# A nanobody against a clostridial heme-degrading domain protein

The surface this nanobody covers is made of helices and adjoining loops on a heme-degrading domain-containing protein from an unclassified Clostridium. It mixes charged and nonpolar side chains and includes the tail of the target chain. All structures here are models, and every binding outcome is predicted from them rather than measured.

Target: MGEYERRLSELKQETEEIHFKRFLAEDAYKLGNRMVQAAMDKGVDLAVMIRVNQKMMFYFAFDGTDLNHERAVIRKSNVSDAFRCPSLKIFYELQQSGLTIKDRGRDPMEYLALGGAVPIYVEQAGIIGTICVSGMSHFEDHQFAVDCIKGYLAGSI

Starting nanobody: EVQLVESGGGLVQAGGSLRLSCAASGRTDNIFYVGWFRQAPGKERTFVARIIAATDRTYYADSVKGRFTISRDNAKNTVYLQMNSLKPEDTAIYYCAAERLESLIKFKTYWGQGTQVTVSS

The predicted pose of the binder on its target:
């Protein structure tokens, strides 16, 4: 199994494991604040965005970020919304195929195929939005978002 | 922190069934998943099945799908693996695992000591 094939398989399972039973505005508030606090604890400056049906439900940007980070979370979220998967999955697919996002019919100014955007999947409703960060390597952006979601979902045995 | 104790392993003929149990104690809050992995002789430990604590959704390796069922009993802090239609290829040490949130974004995986399952032809 090649490296890209392995990473894509891991992403598929990871995505299927981070489903919500429901996701309301209160969840966007709580999860968004959790992500900001986690970034503070980690000592990293991020832009954090949560969108539901393309409505911005949460946004926070640390002092160390700029308009490029704001554009990045929007552009990464556009990838996740369009392809209904994490933006990191599209990164690996393009790397594997040698194609660009433009070859997939998308404007590179509006679509950034790098990790950091993760779908909000609600059981029995499907994907309704995106959770996204930008400010670290795009691999770390992806993992940070996933870890925050997993932490928000954690329960009792 | 989290202690996991497996039981229910043993020797069984091909086509038979076994039920593994994993009793959890200690810090059983903040769990993302509880699951089973196995390690055949000379091989790396591989995923078998897991159950997501928040949703009860279950996931299986392709090699066991349709034959194995993971479930849990929250009142007993116990997770089960029902193994049906066993094959010699299922012979392995089976480990219970729990992934627990240790801080806002840091996870640690806790492992049991394992229980041997041997499937004879």

Numbering is sequential along each chain and follows no antibody scheme. Each step makes one swap in the template, the best binder so far.

## 1. Phe32Tyr

Phe32, in the binder's CDR1, rests against target residues Glu17, Ile18, Lys150 and Leu153. According to the prediction, the Phe32Tyr variant binds worse than the template and is set aside.

Tyrosine hydrogen-bonds to the Glu17 backbone but keeps only the Lys150 packing, and binder Ile52 also loses Glu17. Accommodating the hydroxyl probably costs more than the bond returns.

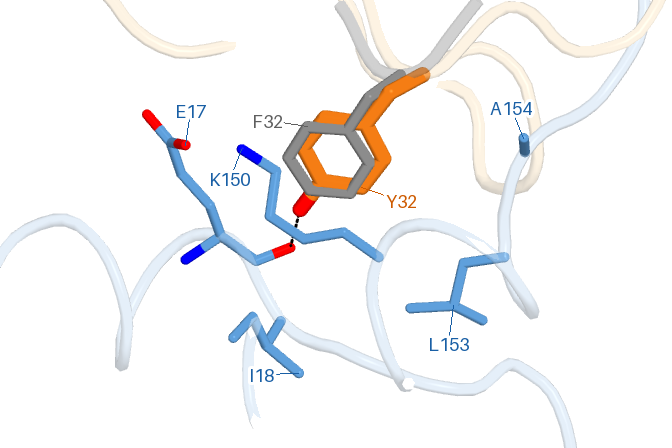
Phe32Tyr beside Glu17, Ile18, Lys150 and Leu153, with the old side chain gray, the new one orange and target residues blue. Each close-up shows one of several predicted models, with close polar atoms joined by dashes; some don't hold up in repeat predictions, and the text doesn't count them.

## 2. Leu101Phe

Leu101 of CDR3 lies against the target's Gly151. Leu101Phe leaves the predicted hold about as it was, and leucine stays.

The ring reaches target Asp147 and Lys150 as well, but binder Phe107 loses those same partners. One contact seems simply to replace another.

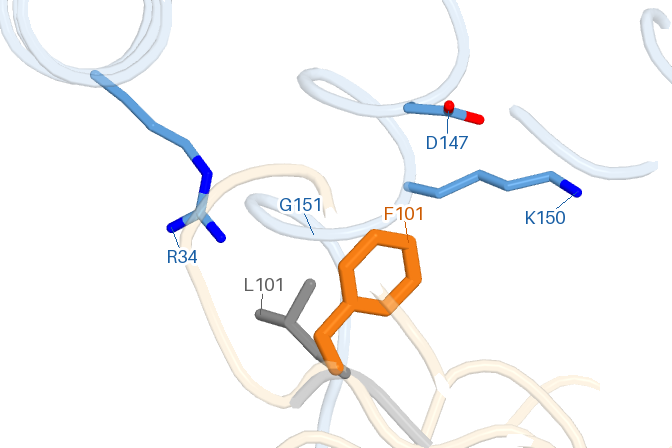
Leu101Phe near target Asp147, Lys150 and Gly151.

## 3. Phe107Glu

Phe107, also in CDR3, leans on target Asp147 and Lys150. With Phe107Glu, the binder is predicted to grip far worse, so the swap is dropped.

The model yields no reliable arrangement of the complex. Losing the ring and placing a negative charge near Asp147 could both contribute.

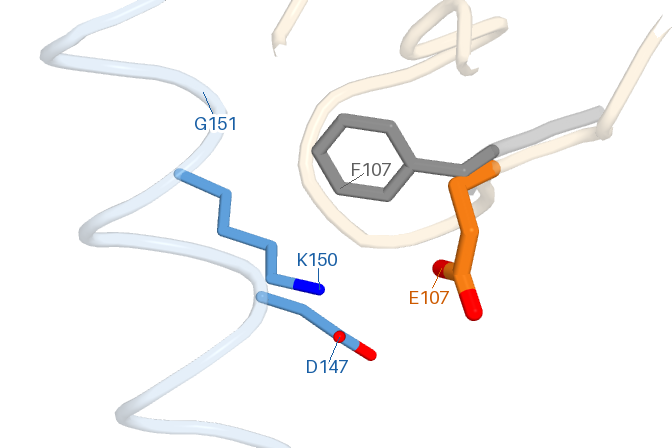
Phe107Glu with target Asp147, Lys150 and Gly151.

## 4. Asp29Ser

Asp29 of CDR1 only grazes target Gly155 and Ser156. Asp29Ser appears inconsequential for predicted binding and is not adopted.

Serine is just as peripheral, suggesting that the charge here matters little.

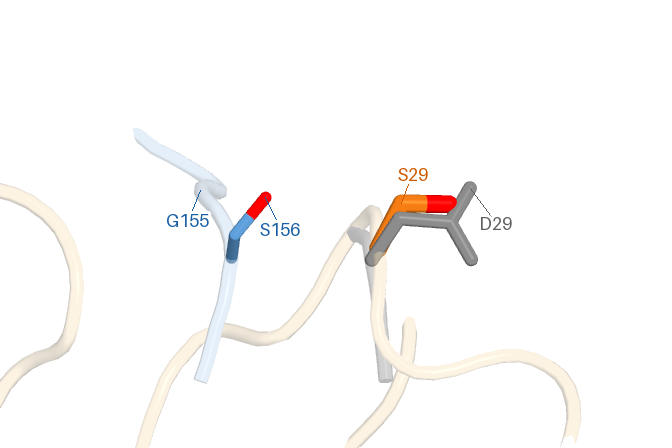
Asp29Ser beside target Gly155 and Ser156.

## 5. Ile31Asp

Ile31 of CDR1 forms a backbone-to-backbone hydrogen bond with target Gly155 and nestles against Ile157. The binder with Ile31Asp is expected to bind far less avidly than the template, which keeps isoleucine.

No dependable pose emerges. Aspartate could in principle make the same backbone bond, so the likely fault is a charged group, costly to strip of water, facing the nonpolar Ile157.

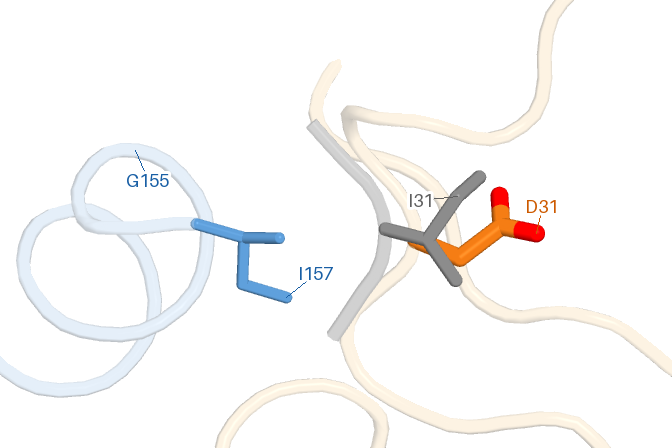
Ile31Asp with target Gly155 and Ile157.

## 6. Arg57Ser

Arg57 in CDR2 lies along the target's His19. According to the prediction, the Arg57Ser variant binds much like the template, and arginine remains.

Serine gives up His19 and merely brushes target Glu123. The arginine's contact apparently contributes little.

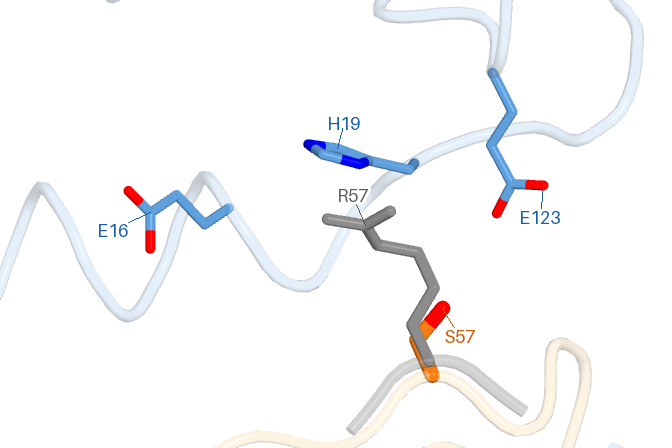
Arg57Ser near target Glu16, His19 and Glu123.

## 7. Phe32Leu

This swap replaces the CDR1 ring that meets target Glu17, Ile18, Lys150 and Leu153 with a branched aliphatic group. Phe32Leu leaves the modelled hold far looser and is rejected.

The complex cannot be placed with confidence. Nonpolar character alone seems insufficient, perhaps because leucine lacks the ring's reach and flat face.

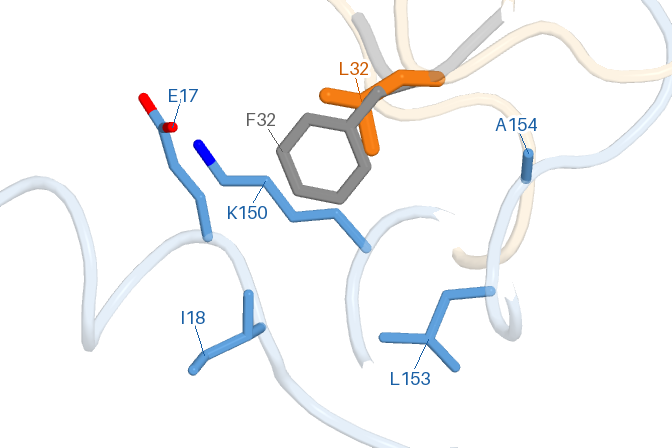
Phe32Leu among target Glu17, Ile18, Lys150 and Leu153.

## 8. Phe32Ala

Here the same ring, set between the target's Glu17 and Lys150 regions, is cut back to a methyl group. With Phe32Ala, the computed grip is far worse, and phenylalanine stays.

Again there is no trustworthy pose. Alanine presumably leaves empty the space through which the ring links these two parts of the target.

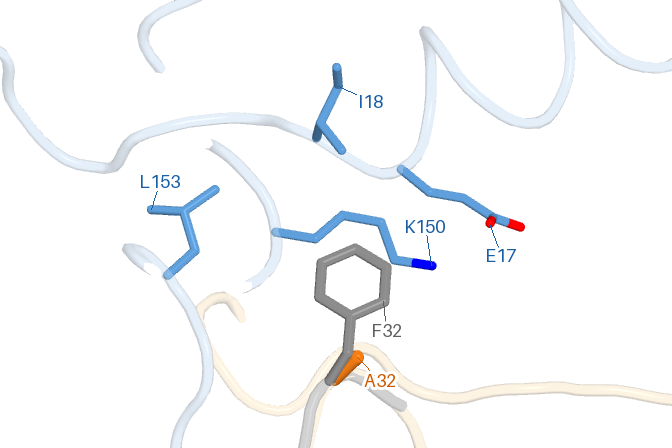
Phe32Ala among target Glu17, Ile18, Lys150 and Leu153.

## 9. Asn30Arg

Asn30 of CDR1 hydrogen-bonds through its backbone to that of target Gly155. Asn30Arg appears beneficial to predicted binding and enters the template.

Arginine keeps that bond and adds no steady contact, so the contacts do not explain the gain. Attraction to the negative charge at the end of the target chain is one untested possibility.

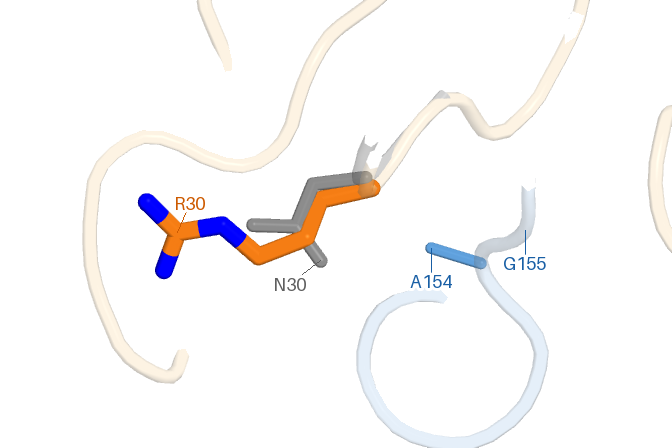
Asn30Arg beside target Ala154 and Gly155.

## 10. Phe32Tyr with Arg30 in place

In the new template, Phe32 touches target Glu17, Ile18 and Lys150. The binder with Phe32Tyr is expected to bind less avidly than this template and is not kept.

As in step 1, tyrosine bonds to the Glu17 backbone and retains packing only on Lys150. The repetition suggests a local preference for an unsubstituted ring.

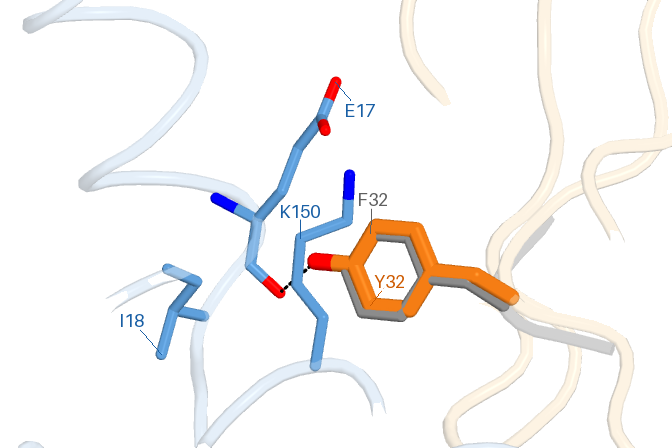
Phe32Tyr with target Glu17, Ile18 and Lys150.

## 11. Phe107Met

Methionine replaces the CDR3 ring that covers target Asp147 and Lys150. According to the prediction, the Phe107Met variant binds far worse than the template, which is unchanged.

Met107 retains only Asp147. Binder Arg50 gains packing on Glu17, but Phe32 loses Ile18, Ala54 loses Leu153 and Ile105 loses Asp147. A flexible chain may brace the interface less well than a rigid ring.

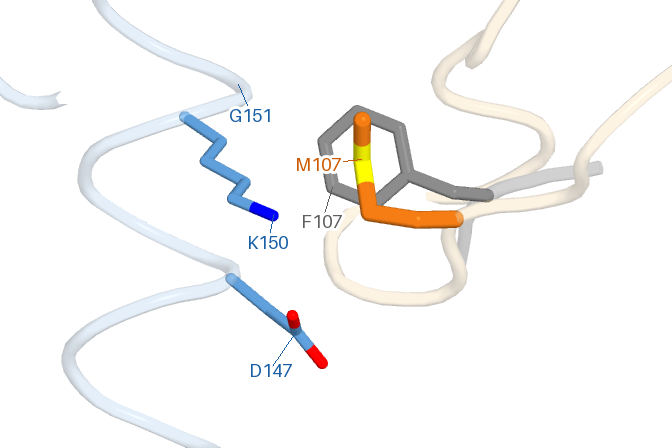
Phe107Met with target Asp147, Lys150 and Gly151.

## 12. Val34Ala

Val34 of CDR1 is among the binder residues surrounding target Ile157. Val34Ala leaves the predicted hold essentially as it was, and valine is retained.

Alanine makes no lasting contact. Binder Ala24 also loses Ile157 and Ala53 loses Gly155, while framework Arg72 now packs against Ile157. The tail may resettle enough to compensate.

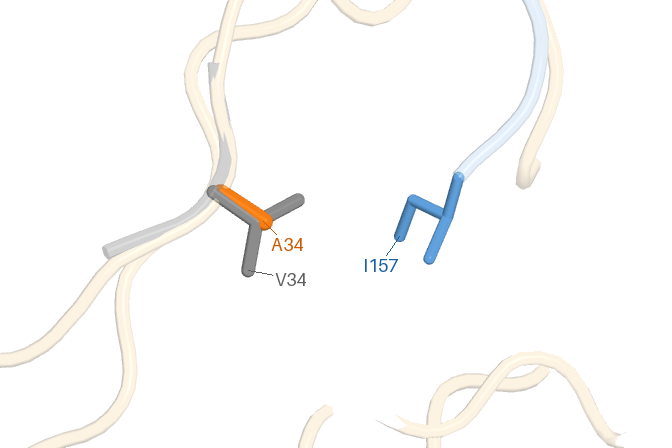
Val34Ala beside target Ile157.

## 13. Phe107Tyr

This swap adds a hydroxyl to the CDR3 ring lying on target Asp147 and Lys150. With Phe107Tyr, the binder is predicted to grip far worse, so phenylalanine stays.

Tyrosine keeps both packing partners and adds hydrogen bonds to the backbone of Asp147 and Gly151, so the contacts alone do not account for the loss. Burying a hydroxyl against an already hydrogen-bonded helix may be costly.

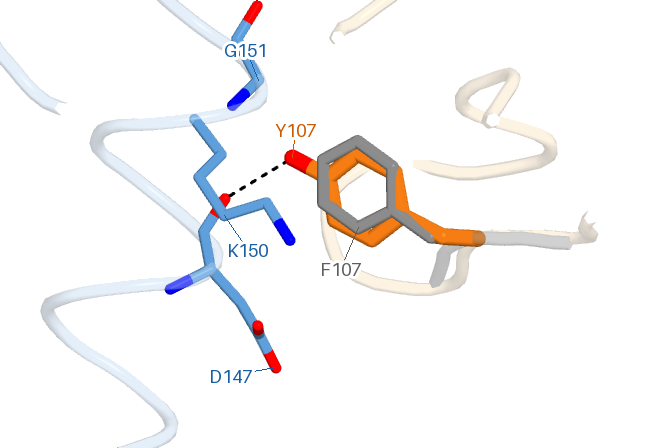
Phe107Tyr with target Asp147, Lys150 and Gly151.

## 14. Ala53Val

Ala53 of CDR2 sits against target Gly155. Ala53Val appears beneficial to modelled binding and joins Arg30 in the template.

Valine keeps the Gly155 contact, binder Thr55 gains target His19, and Ala24 loses Ile157. Glycine leaves its backbone exposed, and two extra methyl groups plausibly cover it more snugly.

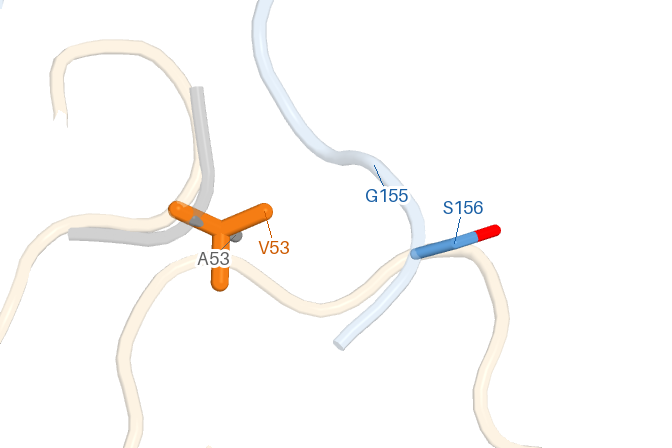
Ala53Val beside target Gly155 and Ser156.

## 15. Leu101Val

A shorter side chain replaces the CDR3 leucine resting on target Gly151. The binder with Leu101Val is expected to bind more avidly than the template and takes its place.

Valine still meets Gly151, and binder Ala24 regains Ile157. Since phenylalanine brought no benefit here, extra bulk seems unnecessary, and a compact residue may let the binder seat better.

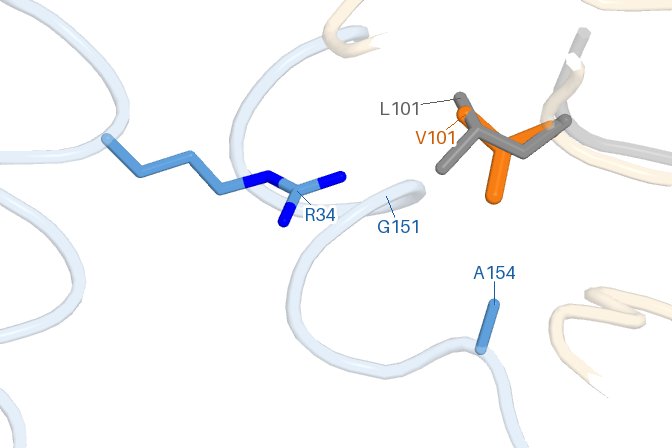
Leu101Val near target Arg34, Gly151 and Ala154.

## 16. Leu104Ala

Leu104 of CDR3 lies across target Arg34, Gln37 and Ala38. According to the prediction, the Leu104Ala variant binds far worse than the template and is discarded.

Alanine only skims target Asp41. Binder Arg30 picks up Ser156, but Ala24 and Thr28 both lose Ile157, including Thr28's backbone hydrogen bond. Leucine probably anchors CDR3 on this helix and so steadies the whole pose.

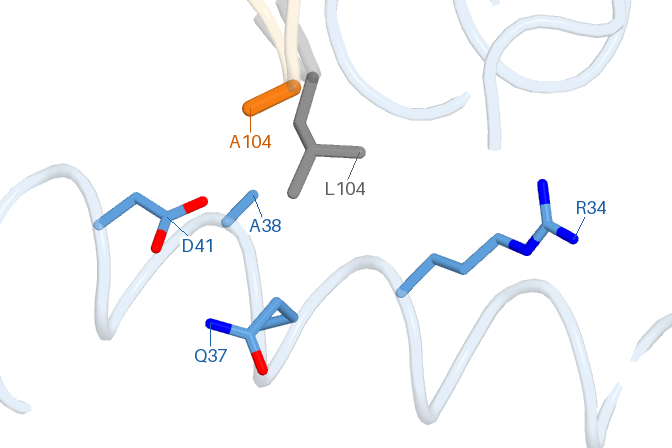
Leu104Ala with target Arg34, Gln37, Ala38 and Asp41.

## What this target wants from a binder

The best design is Asn30Arg/Ala53Val/Leu101Val. It is predicted to bind far better than the starting nanobody, with a confidently modelled interface.

Final nanobody: EVQLVESGGGLVQAGGSLRLSCAASGRTDRIFYVGWFRQAPGKERTFVARIIVATDRTYYADSVKGRFTISRDNAKNTVYLQMNSLKPEDTAIYYCAAERVESLIKFKTYWGQGTQVTVSS

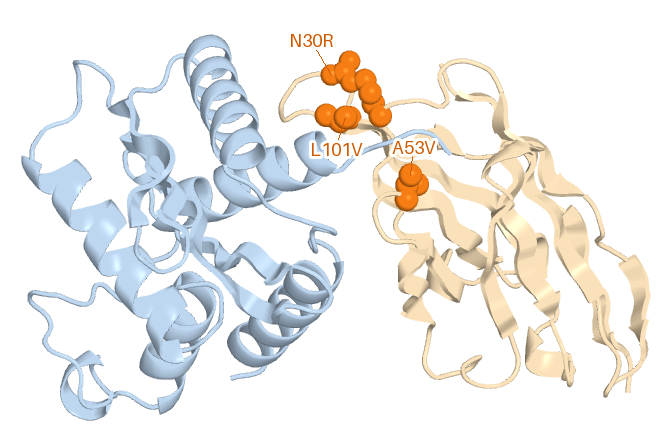
The final complex, with the target pale blue, the binder pale orange and the side chains that differ from the start as orange spheres.

The predictions favor four nonpolar binder anchors: Phe32 between target Glu17, Ile18 and Lys150; Phe107 on Asp147 and Lys150; Ile31 against Ile157; and Leu104 on the helix bearing Arg34 and Ala38. Around them, they favor valine at binder positions 53 and 101, each facing a target glycine, and arginine at 30. Positions 29, 34 and 57 tolerate the smaller residues tried.

The final model also holds the target's tail by backbone hydrogen bonds from CDR1, and has salt bridges from binder Arg50 to Glu17 and from binder Glu99 to Lys150. No swap tests those bridges.

The predictions disfavor acidic residues at 31 and 107, trimming Leu104 to alanine, and every replacement tried for either phenylalanine. That includes tyrosine, whose added hydrogen bonds accompany weaker predicted binding at both positions.